# Designing an antibody Fv against a Paracoccus STAS domain protein

An arginine marks this site on the STAS domain-containing protein from Paracoccus. It sits in a loop just past a helix, within reach of both antibody chains. Every structure and outcome here is predicted, and none comes from a binding measurement.

Target sequence: MHALPLPETFDRKAVSAFARTLLDHRGADAVLDASGVARMGTLAVELLIAARKQWQADGKTLSIRDASDPFLTTIQAVGASVQLLQTGGPA

Starting Fv: VH: QVQLVQSGAEVKKPGSSVKVSCKASGYTFTSFGISWVRQAPGQGLEYLGYIYPKFGSTNYNDKFKGRVTITADKSTSTAYMELSSLRSEDTAVYYCARWGHTGENAGLDVWGQGTMVTVSS VL: DVVMTQSPLSLPVTLGQPASISCRSSQSLSNLLFENSLYWFQQRPGQSPRRLIYKASNRSSGVPDRFSGSGSGTDFTLKISRVEAEDVGVYYCMQDIQQPITFGQGTKLEIK

A model of the two together, with the target as the first chain:
């Protein structure tokens, strides 16, 4: 199974494009590859939180692998964690 | 023209199984889910589960846990629903419906014609 | 499971008069990815259900403009501005934001 790569520059435009990618994958377990993320904004974090909530509502798993340092720094700055962004983690 | 055509009516005895087919045409079969919904005579609509043929991913309504199996054959663009250990209360019309997520295709946008399944002794 | 509650369950209407059907969900049908994941279906006697309204307020192609949907969050309404004889049937609301997909009980529309 191939992971869905997160965009290198996860800006407002990339958030819109990635939301469409997520919707095309809805109904199946998903693995997000965060290794290529160099920059991201708060809208990207909001999208990932919403995706986790929707996958949980669908009874499917969503996980994140290989989080880059910029990815980790950004989500921590807004009070999130990799665990929060995955199904089966804390709400 | 998007179309879902279902197999014909079935009469079954209690304790047996039934398998209903749903052949899709007019769209890319793997781009949408197929959901199954039933309706007992004079009653409302009841959801059984879905398959997403691209991944073979399924989810079942817990009410039917262990009795419903939903499959798909991508080479024939056909989904199947099998209900086992049939009881008289399983007498219903069984529908397949295409499940979409965005825009004009959202929800259960196209329905099959229905398949009557009668369970009687 | 998300409970979908319709009212009324029986709706006798005089031809040419308006009709209104309420649907309430036990939890919000919106999030960032999906806004107002509420749908209305019409089932004419002897036929399969037909989607009338998607995402609370958008008419499906081929649905007359006398049908309109409104609402958000947990409270939704289907309106028929002037009921015609062909509108006889059962109307269902549905949500697909959370598995399992659930329907309202149905509203039977009849001409008095």
């Amino acid at each position: 199974m191939h992971a869905l790569p997160l965009p290198e520059t996860f800006d407002r435009k990339a958030v819109s494009a990635f939301a469409r990618t997520l919707l095309d994958h809805r109904g199946a377990d998903a693995v997000l590859d965060a290794s290529g993320v160099a920059r991201m904004g708060t809208l990207a974090v909001e999208l990932l939180i919403a995706a986790r909530k929707q996958w949980q509502a669908d009874g499917k798993t969503l996980s994140i692998r290989d989080a880059s340092d910029p990815f980790l720094t950004t989500i921590q700055a807004v009070g999130a964690s990799v665990q929060l962004l995955q199904t089966g983690g804390p709400a | 023209q998007v179309q879902l055509v279902q197999s014909g009516a079935e009469v079954k005895k209690p304790g047996s199984s039934v398998k209903v087919s749903c052949k899709a045409s007019g769209y890319t079969f793997t781009s949408f889910g197929i959901s199954w919904v039933r309706q007992a005579p004079g009653q409302g609509l009841e959801y059984l589960g879905y398959i997403y043929p691209k991944f073979g991913s399924t989810n079942y309504n817990d009410k039917f846990k262990g009795r419903v199996t939903i499959t798909a054959d991508k080479s024939t663009s056909t989904a199947y629903m099998e209900l086992s250990s049939l009881r008289s209360e399983d007498t219903a019309v069984y529908y397949c419906a295409r499940w979409g997520h965005t825009g004009e295709n959202a929800g259960l946008d196209v329905w099959g014609q229905g398949t009557m399944v009668t369970v009687s002794s | 499971d998300v409970v979908m509650t319709q009212s009324p369950l029986s709706l006798p209407v005089t031809l040419g008069q308006p009709a209104s059907i309420s649907c309430r969900s036990s939890q919000s049908l919106s999030n960032l990815l999906f806004e107002n994941s509420l749908y209305w279906f019409q089932q004419r006697p002897g036929q399969s259900p037909r989607r009338l309204i998607y995402k609370a307020s958008n008419r499906s192609s081929g649905v007359p403009d006398r049908f309109s949907g409104s609402g958000s969050g947990t409270d939704f309404t289907l309106k028929i501005s002037r009921v015609e004889a062909e509108d006889v049937g059962v109307y269902y609301c549905m949500q697909d934001i959370q598995q399992p997909i659930t329907f309202g009980q149905g509203t039977k529309l009849e001409i008095k």

Binder residues carry HC (heavy chain) or LC (light chain), while unprefixed residues, such as that arginine, R26, belong to the target. Numbering runs sequentially along each chain. Each design is compared with the parent sequence, the best so far, which stays unless a replacement is stated.

Design 1. LC F34→H changes a CDR-L1 ring that rests against L23, R26 and Q54. Predicted affinity is much higher, and this becomes the parent sequence. The histidine makes no lasting contact, but LC L32 gains L22 and HC T102 hydrogen-bonds to D24, while LC N31 and LC L33 leave Q54. Removing the phenyl ring probably lets the loop settle differently.

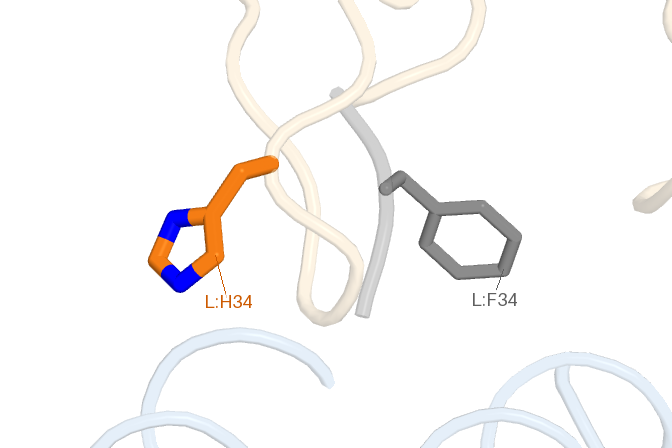
LC F34→H, with the old binder laid onto the new pose, the old side chain gray and the new orange; target residues, blue in close-ups, are too distant to draw. Each close-up shows one of several predicted models, with close polar atoms joined by dashes; a bond that most other predictions lack is treated as absent in the text.

Design 2. HC W99→E replaces a CDR-H3 tryptophan that only grazes R26. The mutation is predicted to be neutral. Glutamate finds no steady partner, and HC H101 loses its hydrogen bond to the R26 backbone. The large ring seems to contribute little.

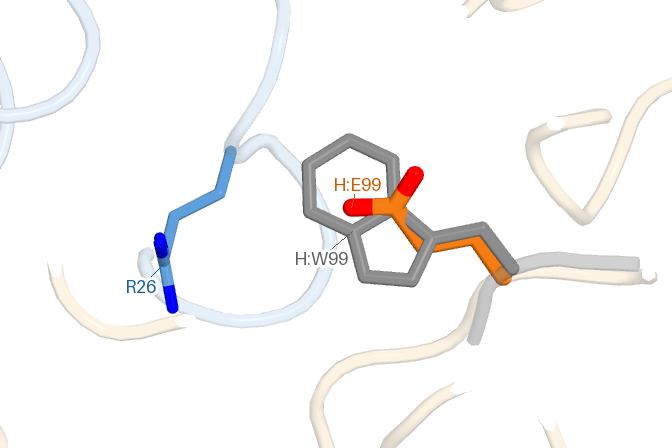
HC W99→E beside target R26.

Design 3. LC L33→E + LC Q98→L alters a CDR-L1 leucine now lying on A19, R20 and L23, and a CDR-L3 glutamine touching A57. The design ranks far lower and cannot be placed reliably on the target. Burying a charge against A19 and L23 may be costly, though either mutation could be responsible.

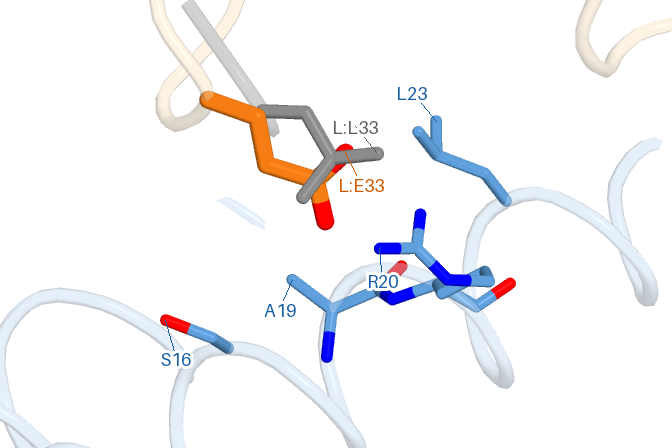
LC L33→E laid onto the parent's pose, with target S16, A19, R20 and L23.

Design 4. HC S57→T adds a methyl group to a CDR-H2 serine that contacts A28. Predicted affinity is lower. Threonine keeps that contact and adds a hydrogen bond to the G27 backbone, so the contacts do not explain the decline.

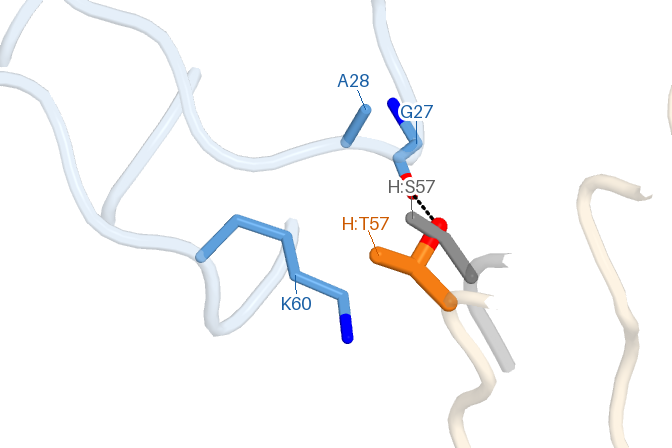
HC S57→T with target G27, A28 and K60.

Design 5. HC N59→E + LC I97→L changes a CDR-H2 asparagine that brushes D58, G59 and K60, and a CDR-L3 isoleucine whose backbone hydrogen-bonds to Q54. The pair ranks lower. Yet glutamate forms a salt bridge with K60, and the leucine backbone bonds to R26 as well as Q54. Repulsion from D58 or altered side-chain branching might outweigh these additions.

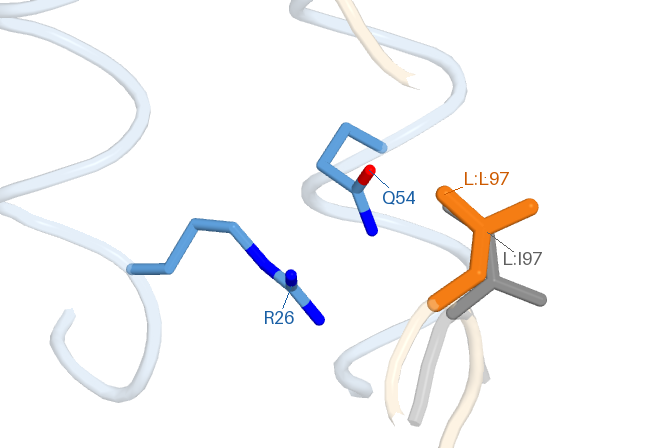
LC I97→L with target R26 and Q54.

Design 6. LC D96→I replaces a CDR-L3 aspartate whose backbone hydrogen-bonds to R26. The mutation is predicted to be strongly deleterious. The backbone bond survives, suggesting that the cost lies in losing a negative charge near the arginine.

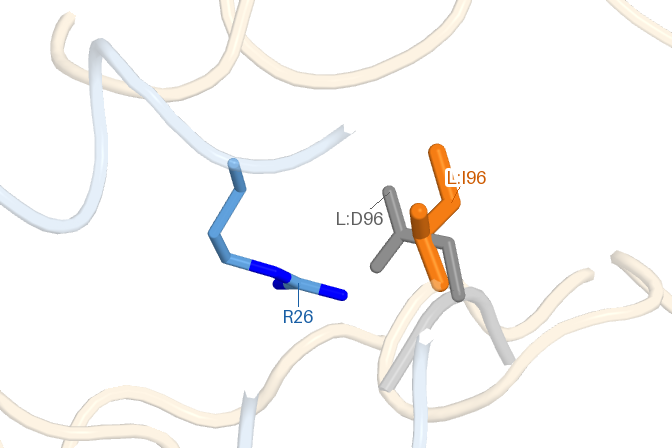
LC D96→I beside target R26.

Design 7. LC Q99→Y changes a CDR-L3 glutamine that lies against D58 and shares a backbone-to-backbone hydrogen bond with A57. The modelled interface deteriorates. Tyrosine still touches D58, and HC Y52 gains H25, but the A57 bond disappears. The new side chain may pull the backbone out of alignment.

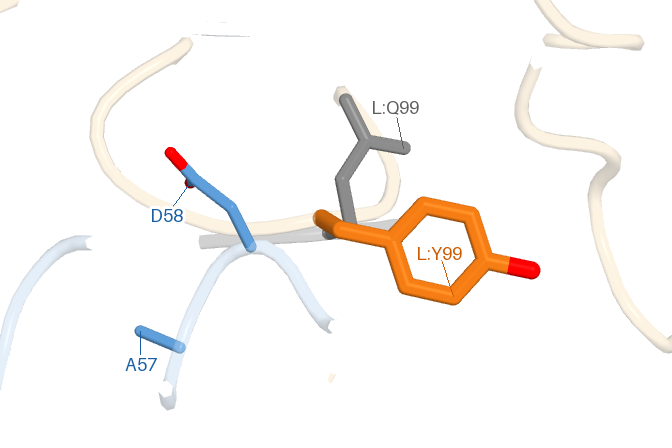
LC Q99→Y with target A57 and D58.

Design 8. HC Y50→D + HC W99→L replaces a CDR-H2 tyrosine that touches G27 and hydrogen-bonds to its backbone, along with the tryptophan grazing R26. The design ranks higher and becomes the parent sequence. Neither new residue contacts the target steadily. However, LC D96 gains a salt bridge with R26, and the HC H101 hydrogen bond moves from that arginine's backbone to its side chain, while HC Y52 loses its bond to D24. Smaller residues may make room around R26, but neither mutation can be credited alone.

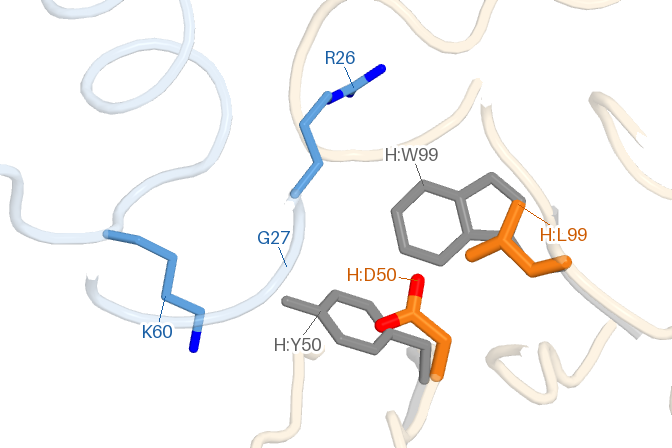
HC Y50→D + HC W99→L with target R26, G27 and K60.

Design 9. LC H34→G removes a side chain with no lasting target contact. Predicted affinity is essentially unchanged, and the parent sequence keeps histidine. Glycine also lacks a partner, while HC S57 gains a hydrogen bond to K60. This supports the idea that losing phenylalanine matters more here than gaining histidine.

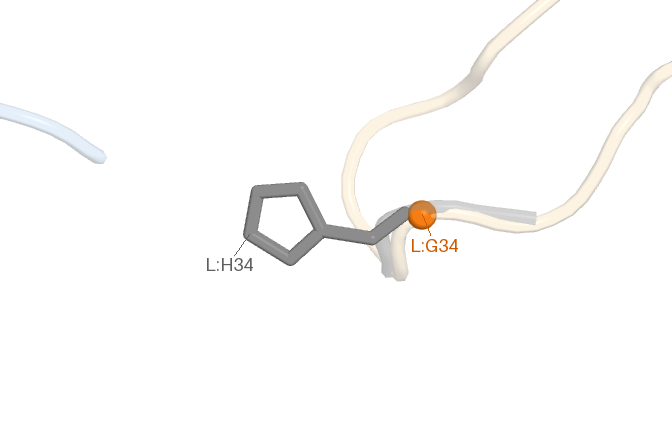
LC H34→G, with no target residue near enough to draw.

Design 10. LC N31→L + LC L32→N swaps neighbours in CDR-L1, where the asparagine touches L23 and the leucine nestles among L22, L23, L47, A50 and A51. Predicted affinity is far lower, and no dependable pose emerges. A polar amide probably suits this hydrophobic patch between helices poorly, although the swap isolates neither mutation.

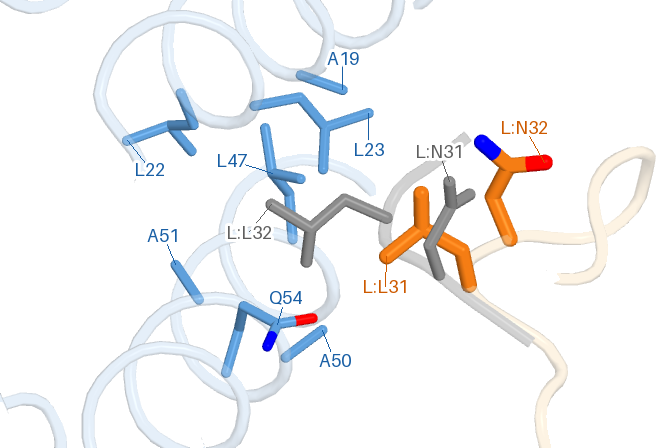
LC N31→L + LC L32→N laid onto the parent's pose, near target L22, L23, L47, A50 and A51.

Design 11. LC S60→A + LC Q99→I changes a CDR-L2 serine with no steady contact and the glutamine that meets A57 and D58. The modelled interface deteriorates sharply. Alanine stays out of contact, isoleucine keeps D58 but loses the A57 backbone bond, and HC H101 loses its bond to R26. The resemblance to design 7 points toward LC Q99→I without proving it responsible.

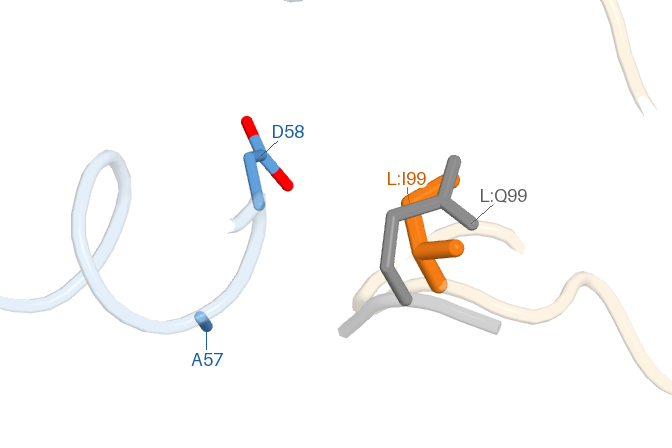
LC Q99→I with target A57 and D58.

Design 12. LC Q98→F puts an aromatic ring in place of the glutamine resting on A57. It ranks much lower. Phenylalanine still touches A57, but the LC D96 salt bridge to R26 and the LC Q99 backbone bond to A57 both vanish. The ring probably disturbs how CDR-L3 sits.

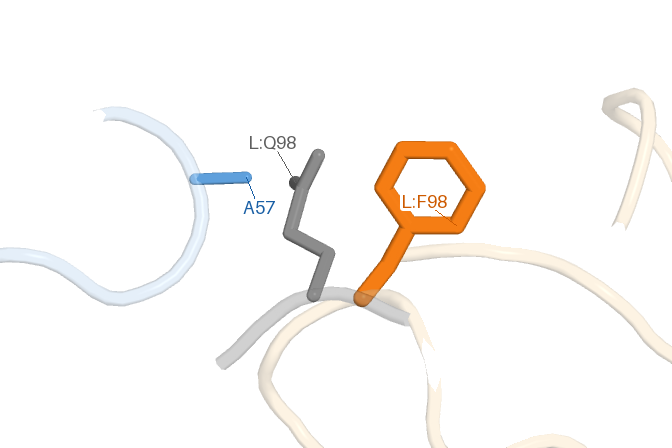
LC Q98→F beside target A57.

Design 13. HC G33→L adds a side chain at a CDR-H1 position with no stable target contact. The mutation is predicted to be beneficial and joins the parent sequence. Leucine only skims R26 and G27, but HC Y52 regains its D24 backbone bond and contacts H25. HC H101 trades its hydrogen bond with R26 for one to the L23 backbone, and HC S57 loses a bond to G27. The benefit is plausibly indirect, with leucine supporting nearby side chains.

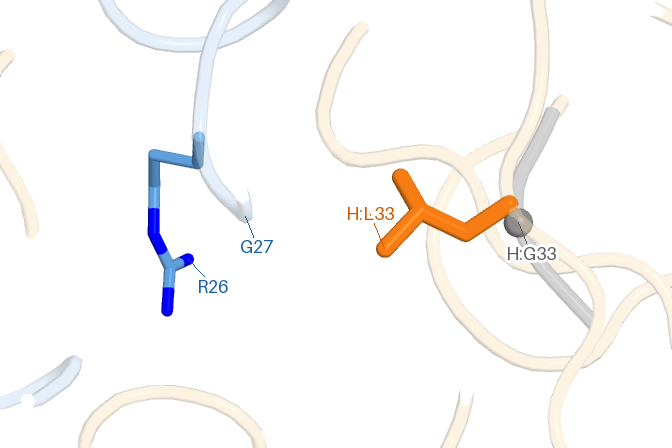
HC G33→L with target R26 and G27.

Design 14. HC H101→V replaces the CDR-H3 histidine that bonds to the L23 backbone and leans on L23 and R26. Predicted affinity is much lower. Valine holds no steady contact and the pose shifts, separating HC Y52 from H25 and HC T102 from R20, and breaking the HC N59 bond to K60. A short side chain that cannot hydrogen-bond seems unable to anchor this loop.

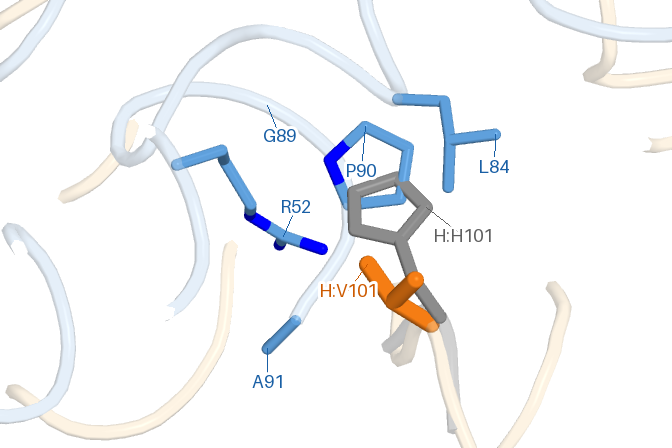
HC H101→V, with the old binder laid onto the new pose, near target R52, L84, G89, P90 and A91.

Design 15. HC S57→L + HC N59→Q enlarges the serine touching A28 and the asparagine now hydrogen-bonded to K60. Together they are predicted to be deleterious. Leucine keeps A28, while glutamine touches K60 without the bond. That loss may matter, as may extra bulk at HC position 57, which would also fit design 4.

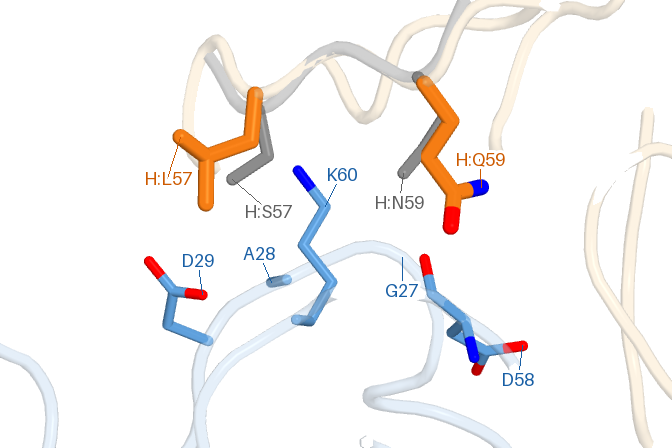
HC S57→L + HC N59→Q with target G27, A28, D29, D58 and K60.

Design 16. HC Y52→D replaces a CDR-H2 tyrosine that covers H25, R26 and G27 and bonds to the D24 backbone. The modelled interface deteriorates. Aspartate only brushes R26, G27 and A28, HC H101 leaves L23, and HC N59 loses its K60 bond. The ring likely supplies a broad surface that steadies neighbouring contacts.

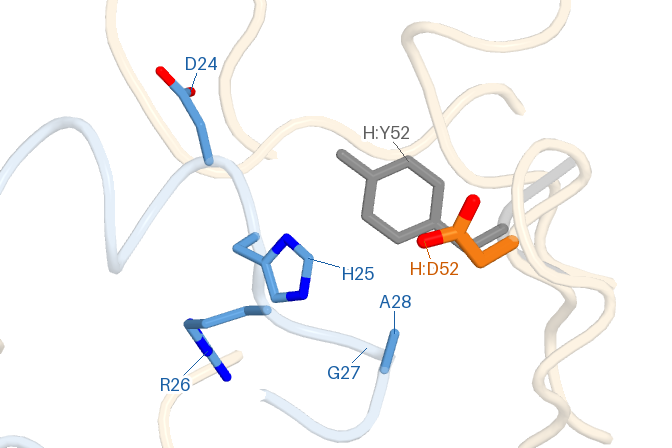
HC Y52→D with target D24, H25, R26, G27 and A28.

Design 17. HC H101→E substitutes an acid for the histidine that engages L23 and R26. The design ranks far lower, and its placement is uncertain. Although glutamate might attract arginine, it lacks, like valine, a flat ring and a side-chain hydrogen-bond donor, which this position appears to need.

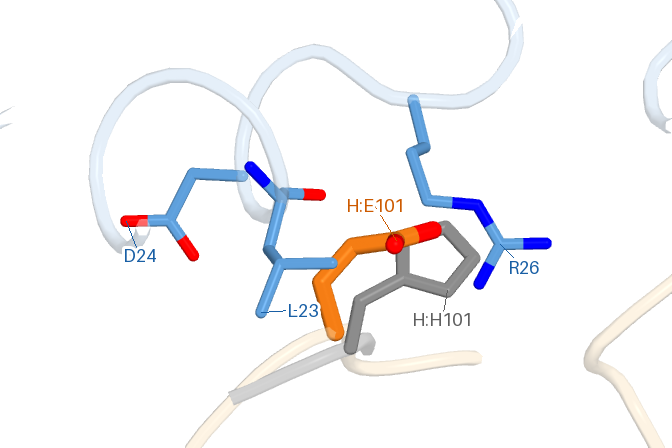
HC H101→E laid onto the parent's pose, with target L23, D24 and R26.

Design 13 is the best overall. It carries LC F34→H + HC G33→L + HC Y50→D + HC W99→L, ranks far above the start, and has a confidently predicted interface.

Final Fv: VH: QVQLVQSGAEVKKPGSSVKVSCKASGYTFTSFLISWVRQAPGQGLEYLGDIYPKFGSTNYNDKFKGRVTITADKSTSTAYMELSSLRSEDTAVYYCARLGHTGENAGLDVWGQGTMVTVSS VL: DVVMTQSPLSLPVTLGQPASISCRSSQSLSNLLHENSLYWFQQRPGQSPRRLIYKASNRSSGVPDRFSGSGSGTDFTLKISRVEAEDVGVYYCMQDIQQPITFGQGTKLEIK

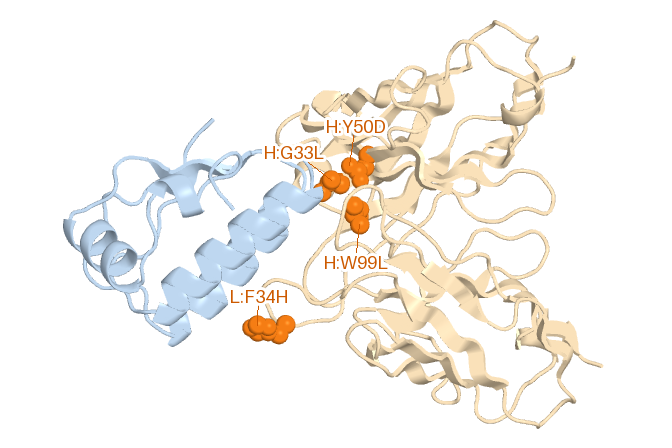
The final complex, with the target pale blue, the binder pale orange and side chains that differ from the start as orange spheres.

Against this target, the predictions favor surrounding R26 with an acid at LC D96, a hydrogen-bonding ring at HC H101 and a tyrosine along the loop at HC Y52. On the helices they favor hydrophobic side chains at LC L32 and LC L33, although that evidence comes from paired mutations. Glutamines at LC Q98 and LC Q99 suit the A57 and D58 edge, while the small polar HC S57 and HC N59 suit A28 and K60.

Positions with little direct contact matter too. The predictions prefer histidine or glycine to phenylalanine at LC 34, leucine to glycine at HC 33, and HC D50 with HC L99 to the original aromatic pair. They disfavor polar replacements on the hydrophobic patch and bulky or branched CDR-L3 residues that cost the A57 backbone bond, and they do not reliably reward an added hydrogen bond or salt bridge.